# Reshaping a nanobody paratope against a DUF3168 domain-containing protein

The nanobody covers a patch of mostly strand residues: G91, T97, I98, Q99, H100 and W131, with V60 nearby. Loop residues D53, D55, A56, H58 and V90 surround them, and helix residues T87 and S88 sit at one edge. The patch mixes greasy and aromatic surface with polar groups. The target is a DUF3168 domain-containing protein from unclassified Acidithiobacillales.

Structures and outcomes alike are computed, not measured, so every statement about binding here is only as good as the modelling behind it.

Target sequence: MTLEEAIRGVLIASGAVGVRIEQRINPVGEAVDRELPAIVYERISGPHDYTSDGDAGHYVVRLQLTCLADNYDDAVGLALMVKTVLTSYVGQVENITIQHIAIDNELDLPIGRADNEQSMAFGRVLDIIVWHT

Starting nanobody: QVQLVETGGGLVQAGGSLRLSCATSGFTLSRYIMGWYRQAPGKERELVASINIYGNTNYADSVKGRFTISRDNAKNTISLEMNSLKPDDTAVYYCNILDVDDPDSNNWGQGTQVTVSS

This is the structural model for those sequences.
């Protein structure tokens, strides 16, 4: 299993986040239902960005999580719950042991997009760093 | 550069106890992820226990309930209390620390041998 799948599992299993998003955590660019609230994830960097440390018994991975909702307050609220769940998490999911998760950056998704037939989506973006084995 | 020295290894009978200690120099441990790993002959090194910067702990299933990781920031030490030892716990035990402010950091001790006889 990938780290992304482990993080997805942690969020889905949490009471605070899982109740809001159910199963709506998917990779960026995947064609899925547009139901909100939802989370989209993307690996920004992983073992290939850290030269000698990948063989040293752990990996350091940077992920981006975008928390999407129908209004700004709900996107911010979802991001706060995600931060709380992830920064308090240490544990093992199958073959992956998460040693620590830090929030590296947080920002709003720029609004202007929306096209065609739309409902407006608001986003709060979290950059996280994960130390795992 | 951080230096780590493990102590407390040795020979013990099955069912016995040992306490491993890892002395660190020059730093407070509040900003470090700390772990104990072990490597038995012919096997890959495995994480046994870890403690993050907030004090949250994790244990491998094979040691859960028997081993306890702790840290003493005032003494710059990390400890592993090992109870109810089994022959399968025989390995070289290594202390590891990772600086959360420097993701490229990775610091290992030289290891201490633990041998559990039946």
């Amino acid at each position: 299993m990938t780290l992304e799948e482990a993080i997805r599992g942690v969020l889905i299993a949490s009471g605070a986040v899982g109740v809001r998003i159910e199963q709506r955590i998917n990779p960026v660019g995947e064609a899925v239902d547009r139901e909100l609230p939802a989370i989209v994830y993307e690996r920004i960097s992983g073992p290939h960005d850290y030269t000698s440390d990948g063989d040293a018994g752990h990996y350091v991975v940077r992920l981006q999580l975008t928390c999407l909702a129908d209004n700004y307050d709900d996107a911010v609220g979802l991001a706060l719950m995600v931060k709380t769940v992830l920064t308090s998490y240490v544990g093992q999911v199958e073959n992956i042991t998460i040693q620590h998760i830090a929030i590296d950056n947080e920002l709003d998704l720029p609004i202007g997009r929306a096209d065609n037939e739309q409902s407006m989506a608001f986003g709060r973006v979290l950059d996280i760093i994960v130390w795992h084995t | 550069q951080v230096q780590l020295v493990e102590t407390g290894g040795g020979l013990v009978q099955a069912g016995g106890s040992l306490r491993l200690s890892c002395a660190t120099s020059g730093f407070t441990l509040s900003r470090y992820i700390m772990g104990w790993y072990r490597q038995a002959p012919g096997k890959e090194r495995e994480l046994v226990a870890s403690i993050n910067i907030y004090g949250n702990t994790n244990y491998a299933d094979s040691v859960k309930g028997r081993f306890t990781i702790s840290r003493d920031n005032a003494k710059n030490t990390i400890s592993l209390e090992m109870n109810s030892l089994k022959p399968d716990d025989t390995a070289v035990y290594y202390c590891n620390i990772l600086d959360v402010d420097d993701p490229d950091s990775n610091n290992w001790g030289q290891g201490t041998q633990v041998t559990v006889s039946s």

Numbering simply counts along each chain as shown. In the starting design, the binder's I33, N52, I53 and Y54 meet the target's H100. L98, V100 and P103 lie against W131, N56 and N58 sit by V90, and framework residues Y37, L47 and W108 add contacts at the side. This design is the first baseline.

## 1. Y54F/V100A

This design swaps Y54 in CDR2 for phenylalanine and V100 in CDR3 for alanine, and is predicted to bind much worse. The baseline stays. Y54 packs on H100 and V100 on W131, but the model of the new design is too uncertain to compare contacts. One possible cost is the smaller alanine, which offers less greasy surface to W131.

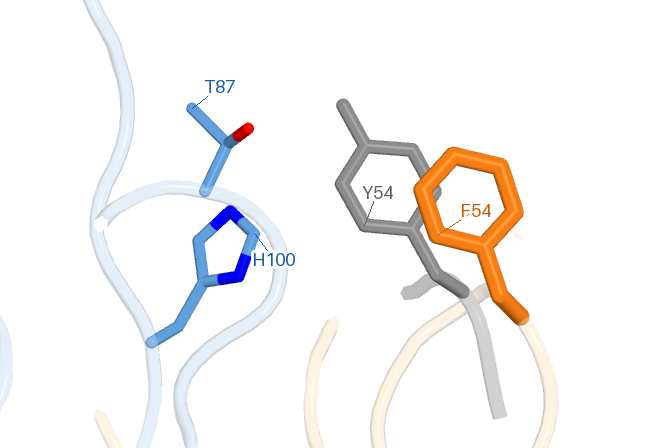
Y54F near target residues T87 and H100, with the old side chain gray, the new one orange and the target blue, laid onto the earlier design's pose. Here and below, any dashes link polar atoms that lie close in one sampled model; the text counts only contacts that most of the models share.

## 2. N58L/L98R

Here N58 in CDR2 becomes leucine and L98 in CDR3 becomes arginine. The pair is predicted to bind better, and both swaps enter the baseline. N58 already packs on V90 and G91; L58 reaches T97 as well. R98 keeps L98's contact with H58 but gives up W131, while Y37 gains an H-bond to H58. A greasy side chain probably suits V90 better than a polar one, though the two swaps are not separated.

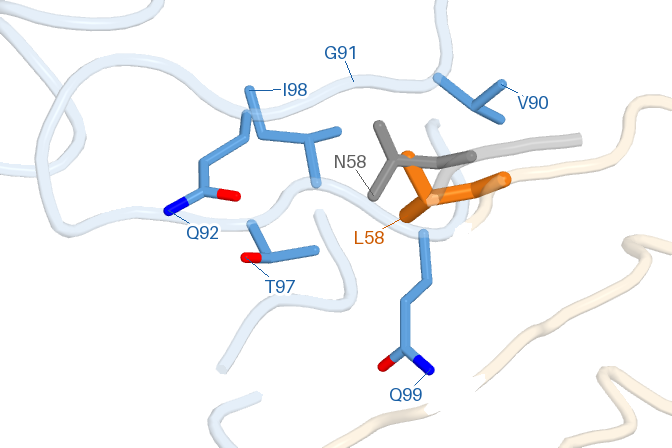
N58L beside target residues V90, G91, T97 and Q99.

## 3. N52M/L58I

With N52 changed to methionine and the new L58 to isoleucine, both in CDR2, the design is predicted to bind far worse, so neither is kept. In the baseline N52 packs on H100 and H-bonds to it, while L58 covers V90, G91 and T97. The new pose cannot be trusted in detail. Methionine cannot replace asparagine's side-chain H-bonding, which may be part of the loss.

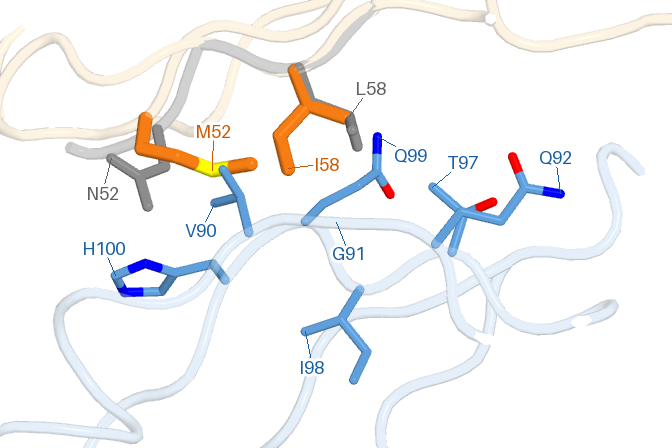
N52M and L58I near target residues V90, T97, Q99 and H100, laid onto the earlier design's pose.

## 4. I53Y/P103Y

Two tyrosines go in, at I53 in CDR2 and P103 in CDR3, and predicted binding is about level with the baseline, which is left unchanged. Y53 still packs on H100. Y103 spreads from V60 alone to H48, V60, I129 and W131, and N56 gains an H-bond to the backbone of T87. The contacts do not explain why these additions bring no predicted gain.

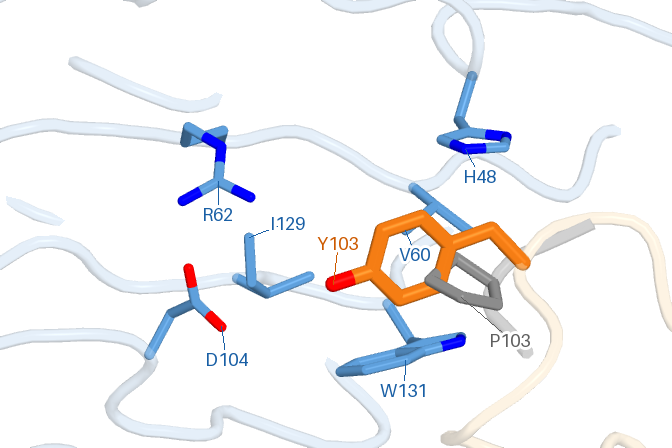
P103Y among target residues H48, V60, I129 and W131.

## 5. M34T/Y54N

M34 in CDR1 becomes threonine and Y54 in CDR2 becomes asparagine. This design is predicted to bind better than the baseline and replaces it. Residue 34 has no steady target contact before or after. At 54, tyrosine's packing on H100 gives way to an H-bond from the asparagine side chain to the backbone of T87, and R45 now packs on D55. The new polar contact may help, but M34T could also contribute.

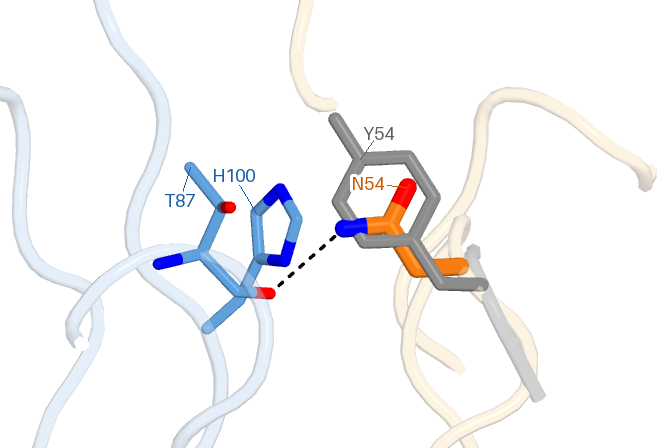
Y54N near target residues T87 and H100.

## 6. S50T/D104G

S50 in CDR2 is exchanged for threonine and D104 in CDR3 for glycine, with predicted binding essentially unchanged; the baseline stands. T50 keeps the same light touch on Q99 as S50. D104 has no steady partner, and G104 only grazes Y50, while P103 picks up Y50 and W131. Both swaps are small and sit where the baseline has little contact, which may be why little changes.

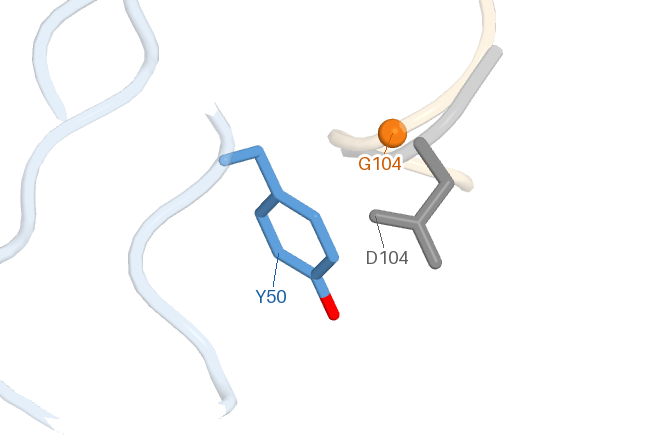
D104G near target residue Y50.

## 7. S50A/R98K

Alanine at 50 and lysine at 98 give a design predicted to bind much worse, and the baseline is retained. A50 touches Q99 as lightly as serine does. R98 packs on H58 and H-bonds to Q99; K98 keeps the packing but loses the H-bond. Y37 also loses H58, and R45 loses D55. Positive charge alone seems not to replace arginine here, though S50A may share the blame.

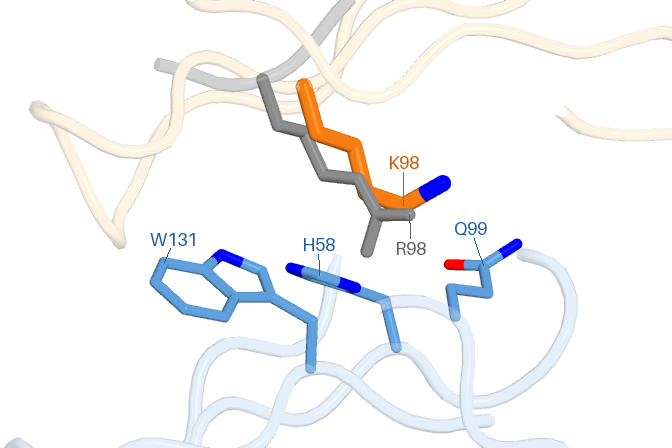
R98K with target residues H58, Q99 and W131.

## 8. I33P/T57E

Proline replaces I33 in CDR1 and glutamate replaces T57 in CDR2. Predicted binding falls sharply, so the baseline does not move. P33 still packs on H100 and W131, but E57 loses T57's slight contact with V90. The whole pose shifts, costing R45 its contact with D55 and N54 its H-bond to the T87 backbone. A charged side chain beside greasy V90 is a likely problem, and proline's rigidity may be another.

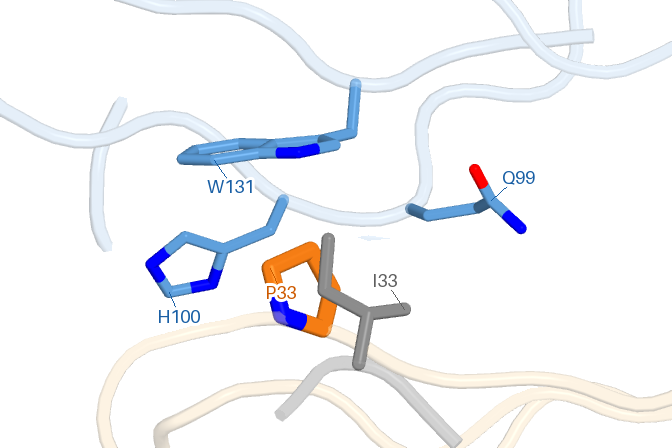
I33P against target residues Q99, H100 and W131.

## 9. N52H/R98S

Histidine at N52 and serine at R98 make a design predicted to bind far worse than the baseline, which is kept. In that baseline the N52 side chain H-bonds to H100 and to the backbone of Q99, and R98 packs on H58 and H-bonds to Q99. No dependable pose emerges for the new pair. Serine is much shorter than arginine, so it probably cannot cover the same ground.

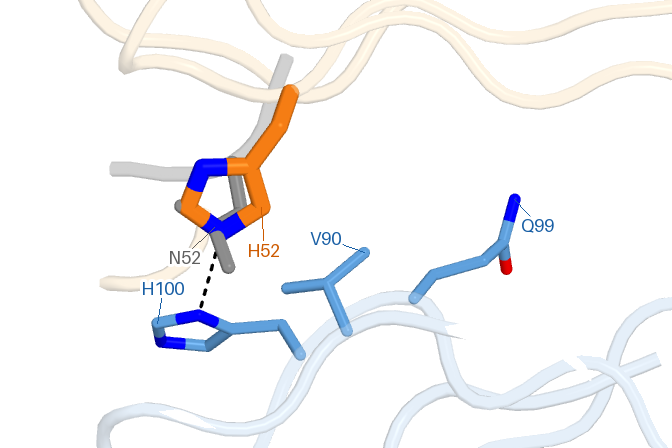
N52H near target residues V90, Q99 and H100.

## 10. S50L/N96S

This time S50 becomes leucine and N96, in CDR3, becomes serine. The design is predicted to bind much worse, and neither swap is adopted. L50 packs firmly on Q99, where serine only brushes it, and N56 gains contacts with T87 and S88. Yet S96 loses N96's light touch on H58, and Y37 loses both A56 and H58. The bulkier leucine may push neighbors out of place.

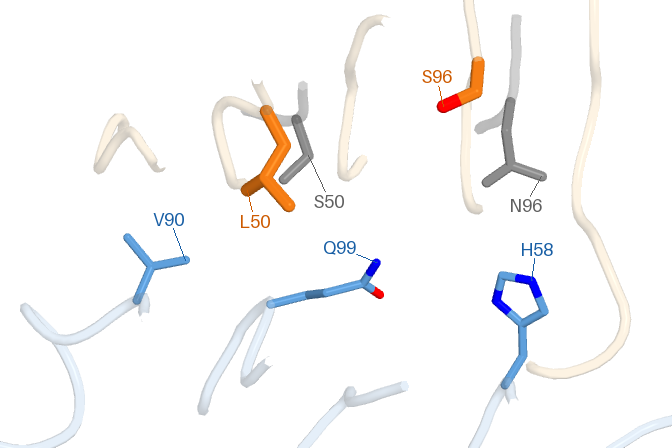
S50L and N96S with target residues H58, V90 and Q99.

## 11. L58K/V100L

Lysine at L58 and leucine at V100 are predicted to weaken binding severely; the baseline carries on. L58 packs on V90, G91 and T97, and V100 packs on W131, but the new design's contacts cannot be read reliably. Placing a charge against V90 is the plainest likely fault, though V100L is not cleared.

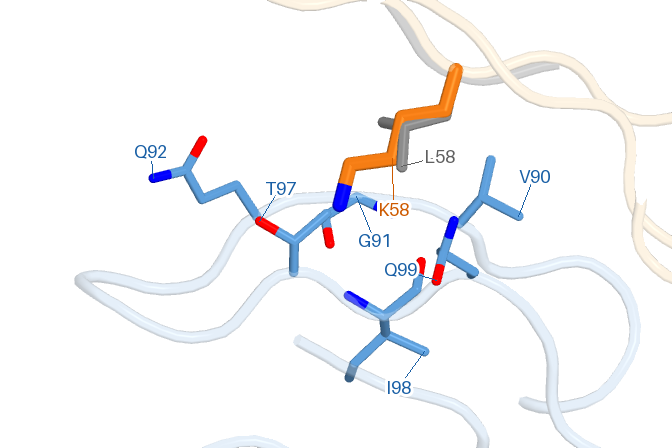
L58K near target residues V90, G91, T97 and Q99, laid onto the earlier design's pose.

## 12. T57S/R98G

T57 becomes serine and R98 becomes glycine, and the design is predicted to bind far worse. The baseline is unchanged. S57 brushes V90 just as threonine does. G98 has no side chain to reach H58 or Q99, and both contacts vanish. Y37 also loses its H-bond to H58, and R45 loses D55, while L58 gains Q99 and P103 gains W131. Losing the arginine side chain is the likelier cause.

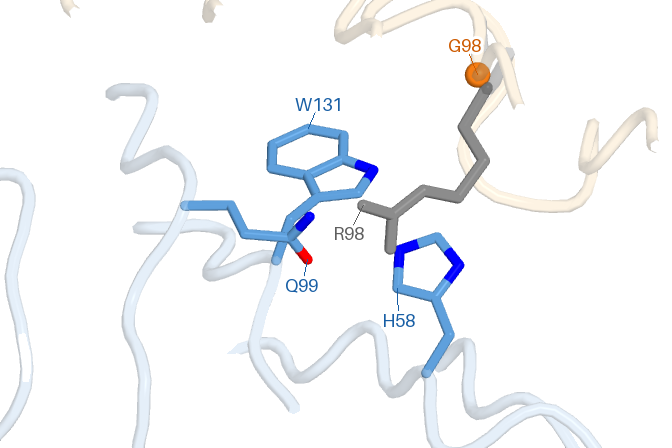
R98G with target residues H58, Q99 and W131.

## 13. D104S/S105K

In CDR3, D104 is changed to serine and S105 to lysine. The result is predicted to bind worse, a clear loss but not a collapse, and the baseline holds. Neither original residue has a steady target contact. S104 lightly touches D49, K105 finds no partner, and R98 gains packing on W131. Nothing in these contacts accounts for the drop.

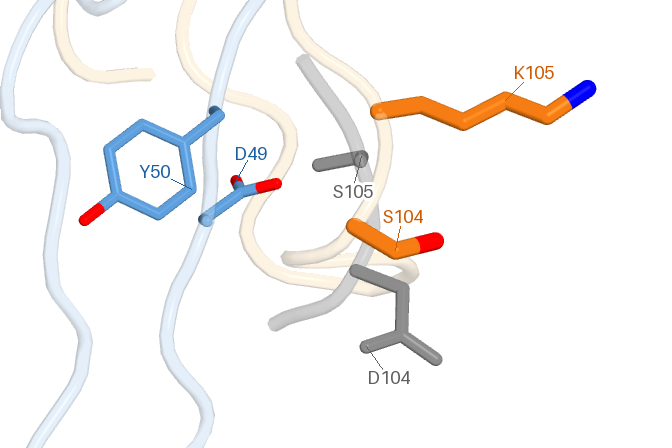
D104S and S105K near target residues D49 and Y50.

## 14. I33L/D104W

I33 is swapped for leucine and D104 for tryptophan, and predicted binding drops a long way, leaving the baseline in place. I33 packs on H100 and W131, while D104 touches nothing steadily. The new arrangement is not modelled with enough confidence to compare. Tryptophan's bulk may be hard to fit at 104, but I33L could be equally responsible.

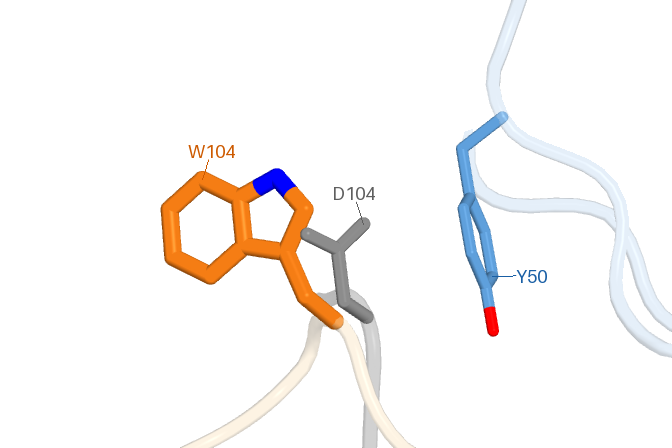
D104W near target residue Y50, laid onto the earlier design's pose.

## 15. I53V/L58I

With valine at I53 and isoleucine at L58, the design is predicted to bind worse than the baseline, which remains. V53 still packs on H100. I58 keeps G91 and T97 but loses V90. Elsewhere, R98 trades its H-bond to Q99 for one to H58, and N106 loses its H-bond to H58. Isoleucine is as greasy as leucine, so its different shape may be what matters.

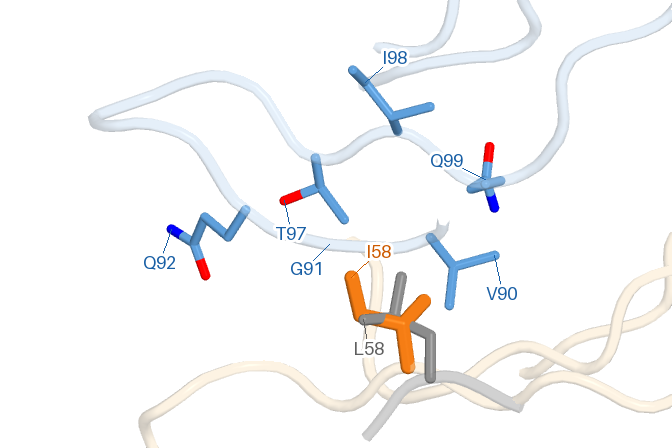
L58I beside target residues V90, G91, T97 and Q99.

## 16. R98K/S105A

Lysine at R98, now paired with alanine at S105, is predicted to bind far worse; the baseline keeps its arginine and serine. Residue 105 has no steady contact either way. K98 again packs on H58 without the H-bond to Q99, and Y37 and N106 lose their H-bonds to H58. Lysine lacks arginine's broad, multi-pronged H-bonding group, a plausible reason for the loss.

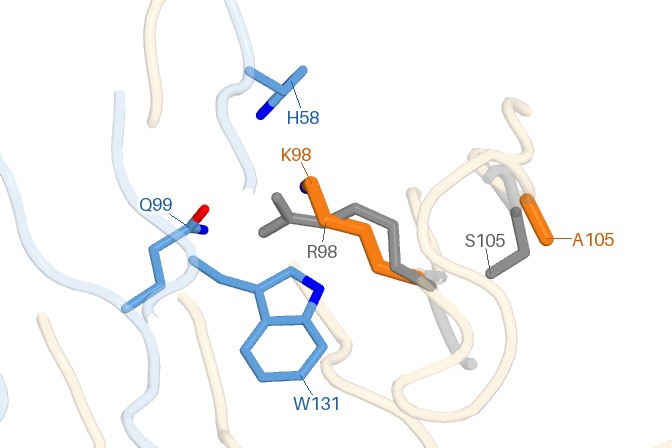
R98K and S105A with target residues H58, Q99 and W131.

## 17. S50Y/S105D

Tyrosine replaces S50 and aspartate replaces S105. Predicted binding is much worse, and the baseline is not altered. S50 only grazes Q99, S105 touches nothing steadily, and the new pose is too unsure to interpret. A large aromatic ring may be too big for the space that serine fills.

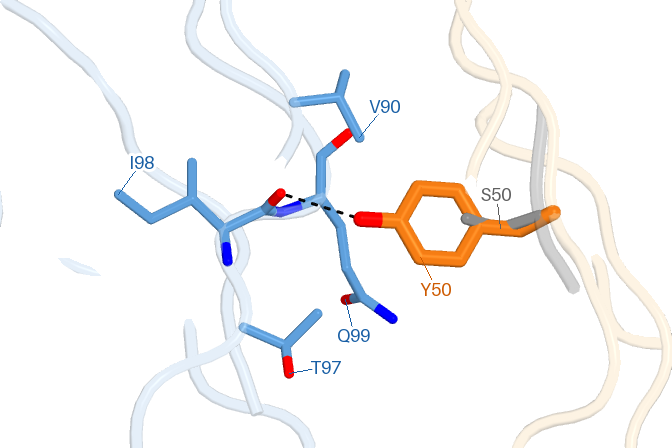
S50Y near target residues V90, T97, I98 and Q99.

## 18. I33L/I53L

Both isoleucines, I33 in CDR1 and I53 in CDR2, become leucine, and the design is predicted to bind far worse, so the baseline is kept. L33 holds H100 and W131 and adds Q99; L53 still packs on H100. But N52 loses its H-bond to the Q99 backbone, N106 its H-bond to H58, and W108 its packing on A56. The altered side-chain shape may disturb these neighbors.

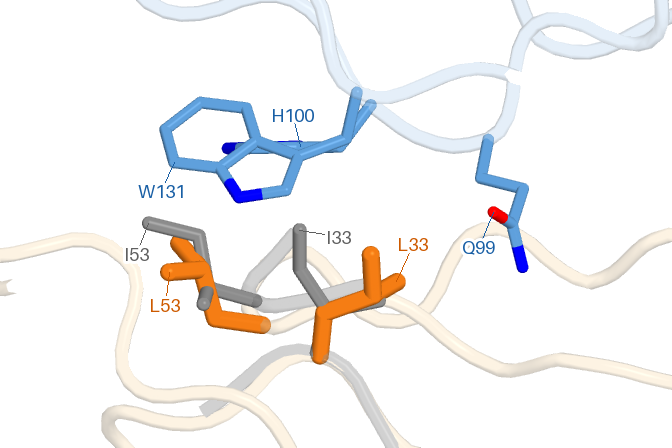
I33L and I53L with target residues Q99, H100 and W131.

## The best design

The best design overall is the one from trial 5, which carries M34T, Y54N, N58L and L98R. It is predicted to bind far better than the starting nanobody, and its modelled interface earns moderate confidence.

Final nanobody: QVQLVETGGGLVQAGGSLRLSCATSGFTLSRYITGWYRQAPGKERELVASININGNTLYADSVKGRFTISRDNAKNTISLEMNSLKPDDTAVYYCNIRDVDDPDSNNWGQGTQVTVSS

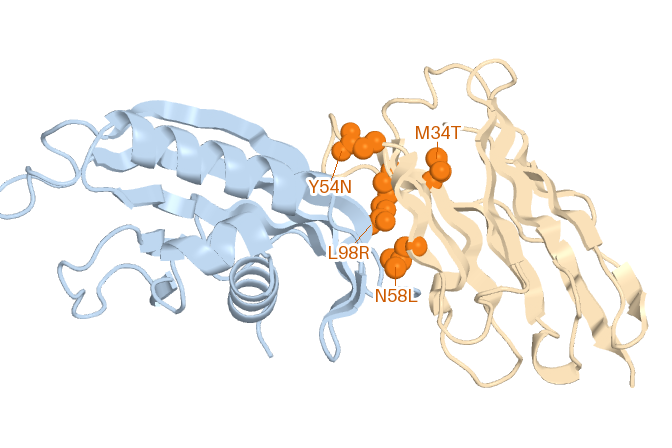
The whole final complex, with the target pale blue, the binder pale orange and the side chains that differ from the start shown as orange spheres.

## What this target wants from a binder

The predictions favor a greasy side chain at binder position 58, against V90, G91 and T97. Leucine is the best seen; lysine and isoleucine both appear only in weaker designs, always with a second swap.

At 98, they favor arginine, which packs on H58 and H-bonds to Q99. Lysine, serine and glycine all accompany large predicted losses, and lysine does so with two different partners.

N52 is best left alone for its H-bonds to H100 and the Q99 backbone. Asparagine at 54 looks useful for reaching the T87 backbone, though it arrived together with M34T.

I33 and V100 supply greasy contact with W131, and I33 also meets H100. Every replacement tried at either position sits in a much weaker predicted design, but never alone. I53 is less clear: tyrosine is tolerated in one pair, while valine and leucine appear in losing ones.

Position 50 seems to want a small side chain. Threonine is tolerated, and leucine and tyrosine are best avoided, but alanine's poor showing alongside R98K means small size may not be enough. P103 accepts tyrosine without predicted gain. Adding contacts is no guarantee of better predicted binding; keeping the H58, Q99 and H100 network intact looks like the safer guide.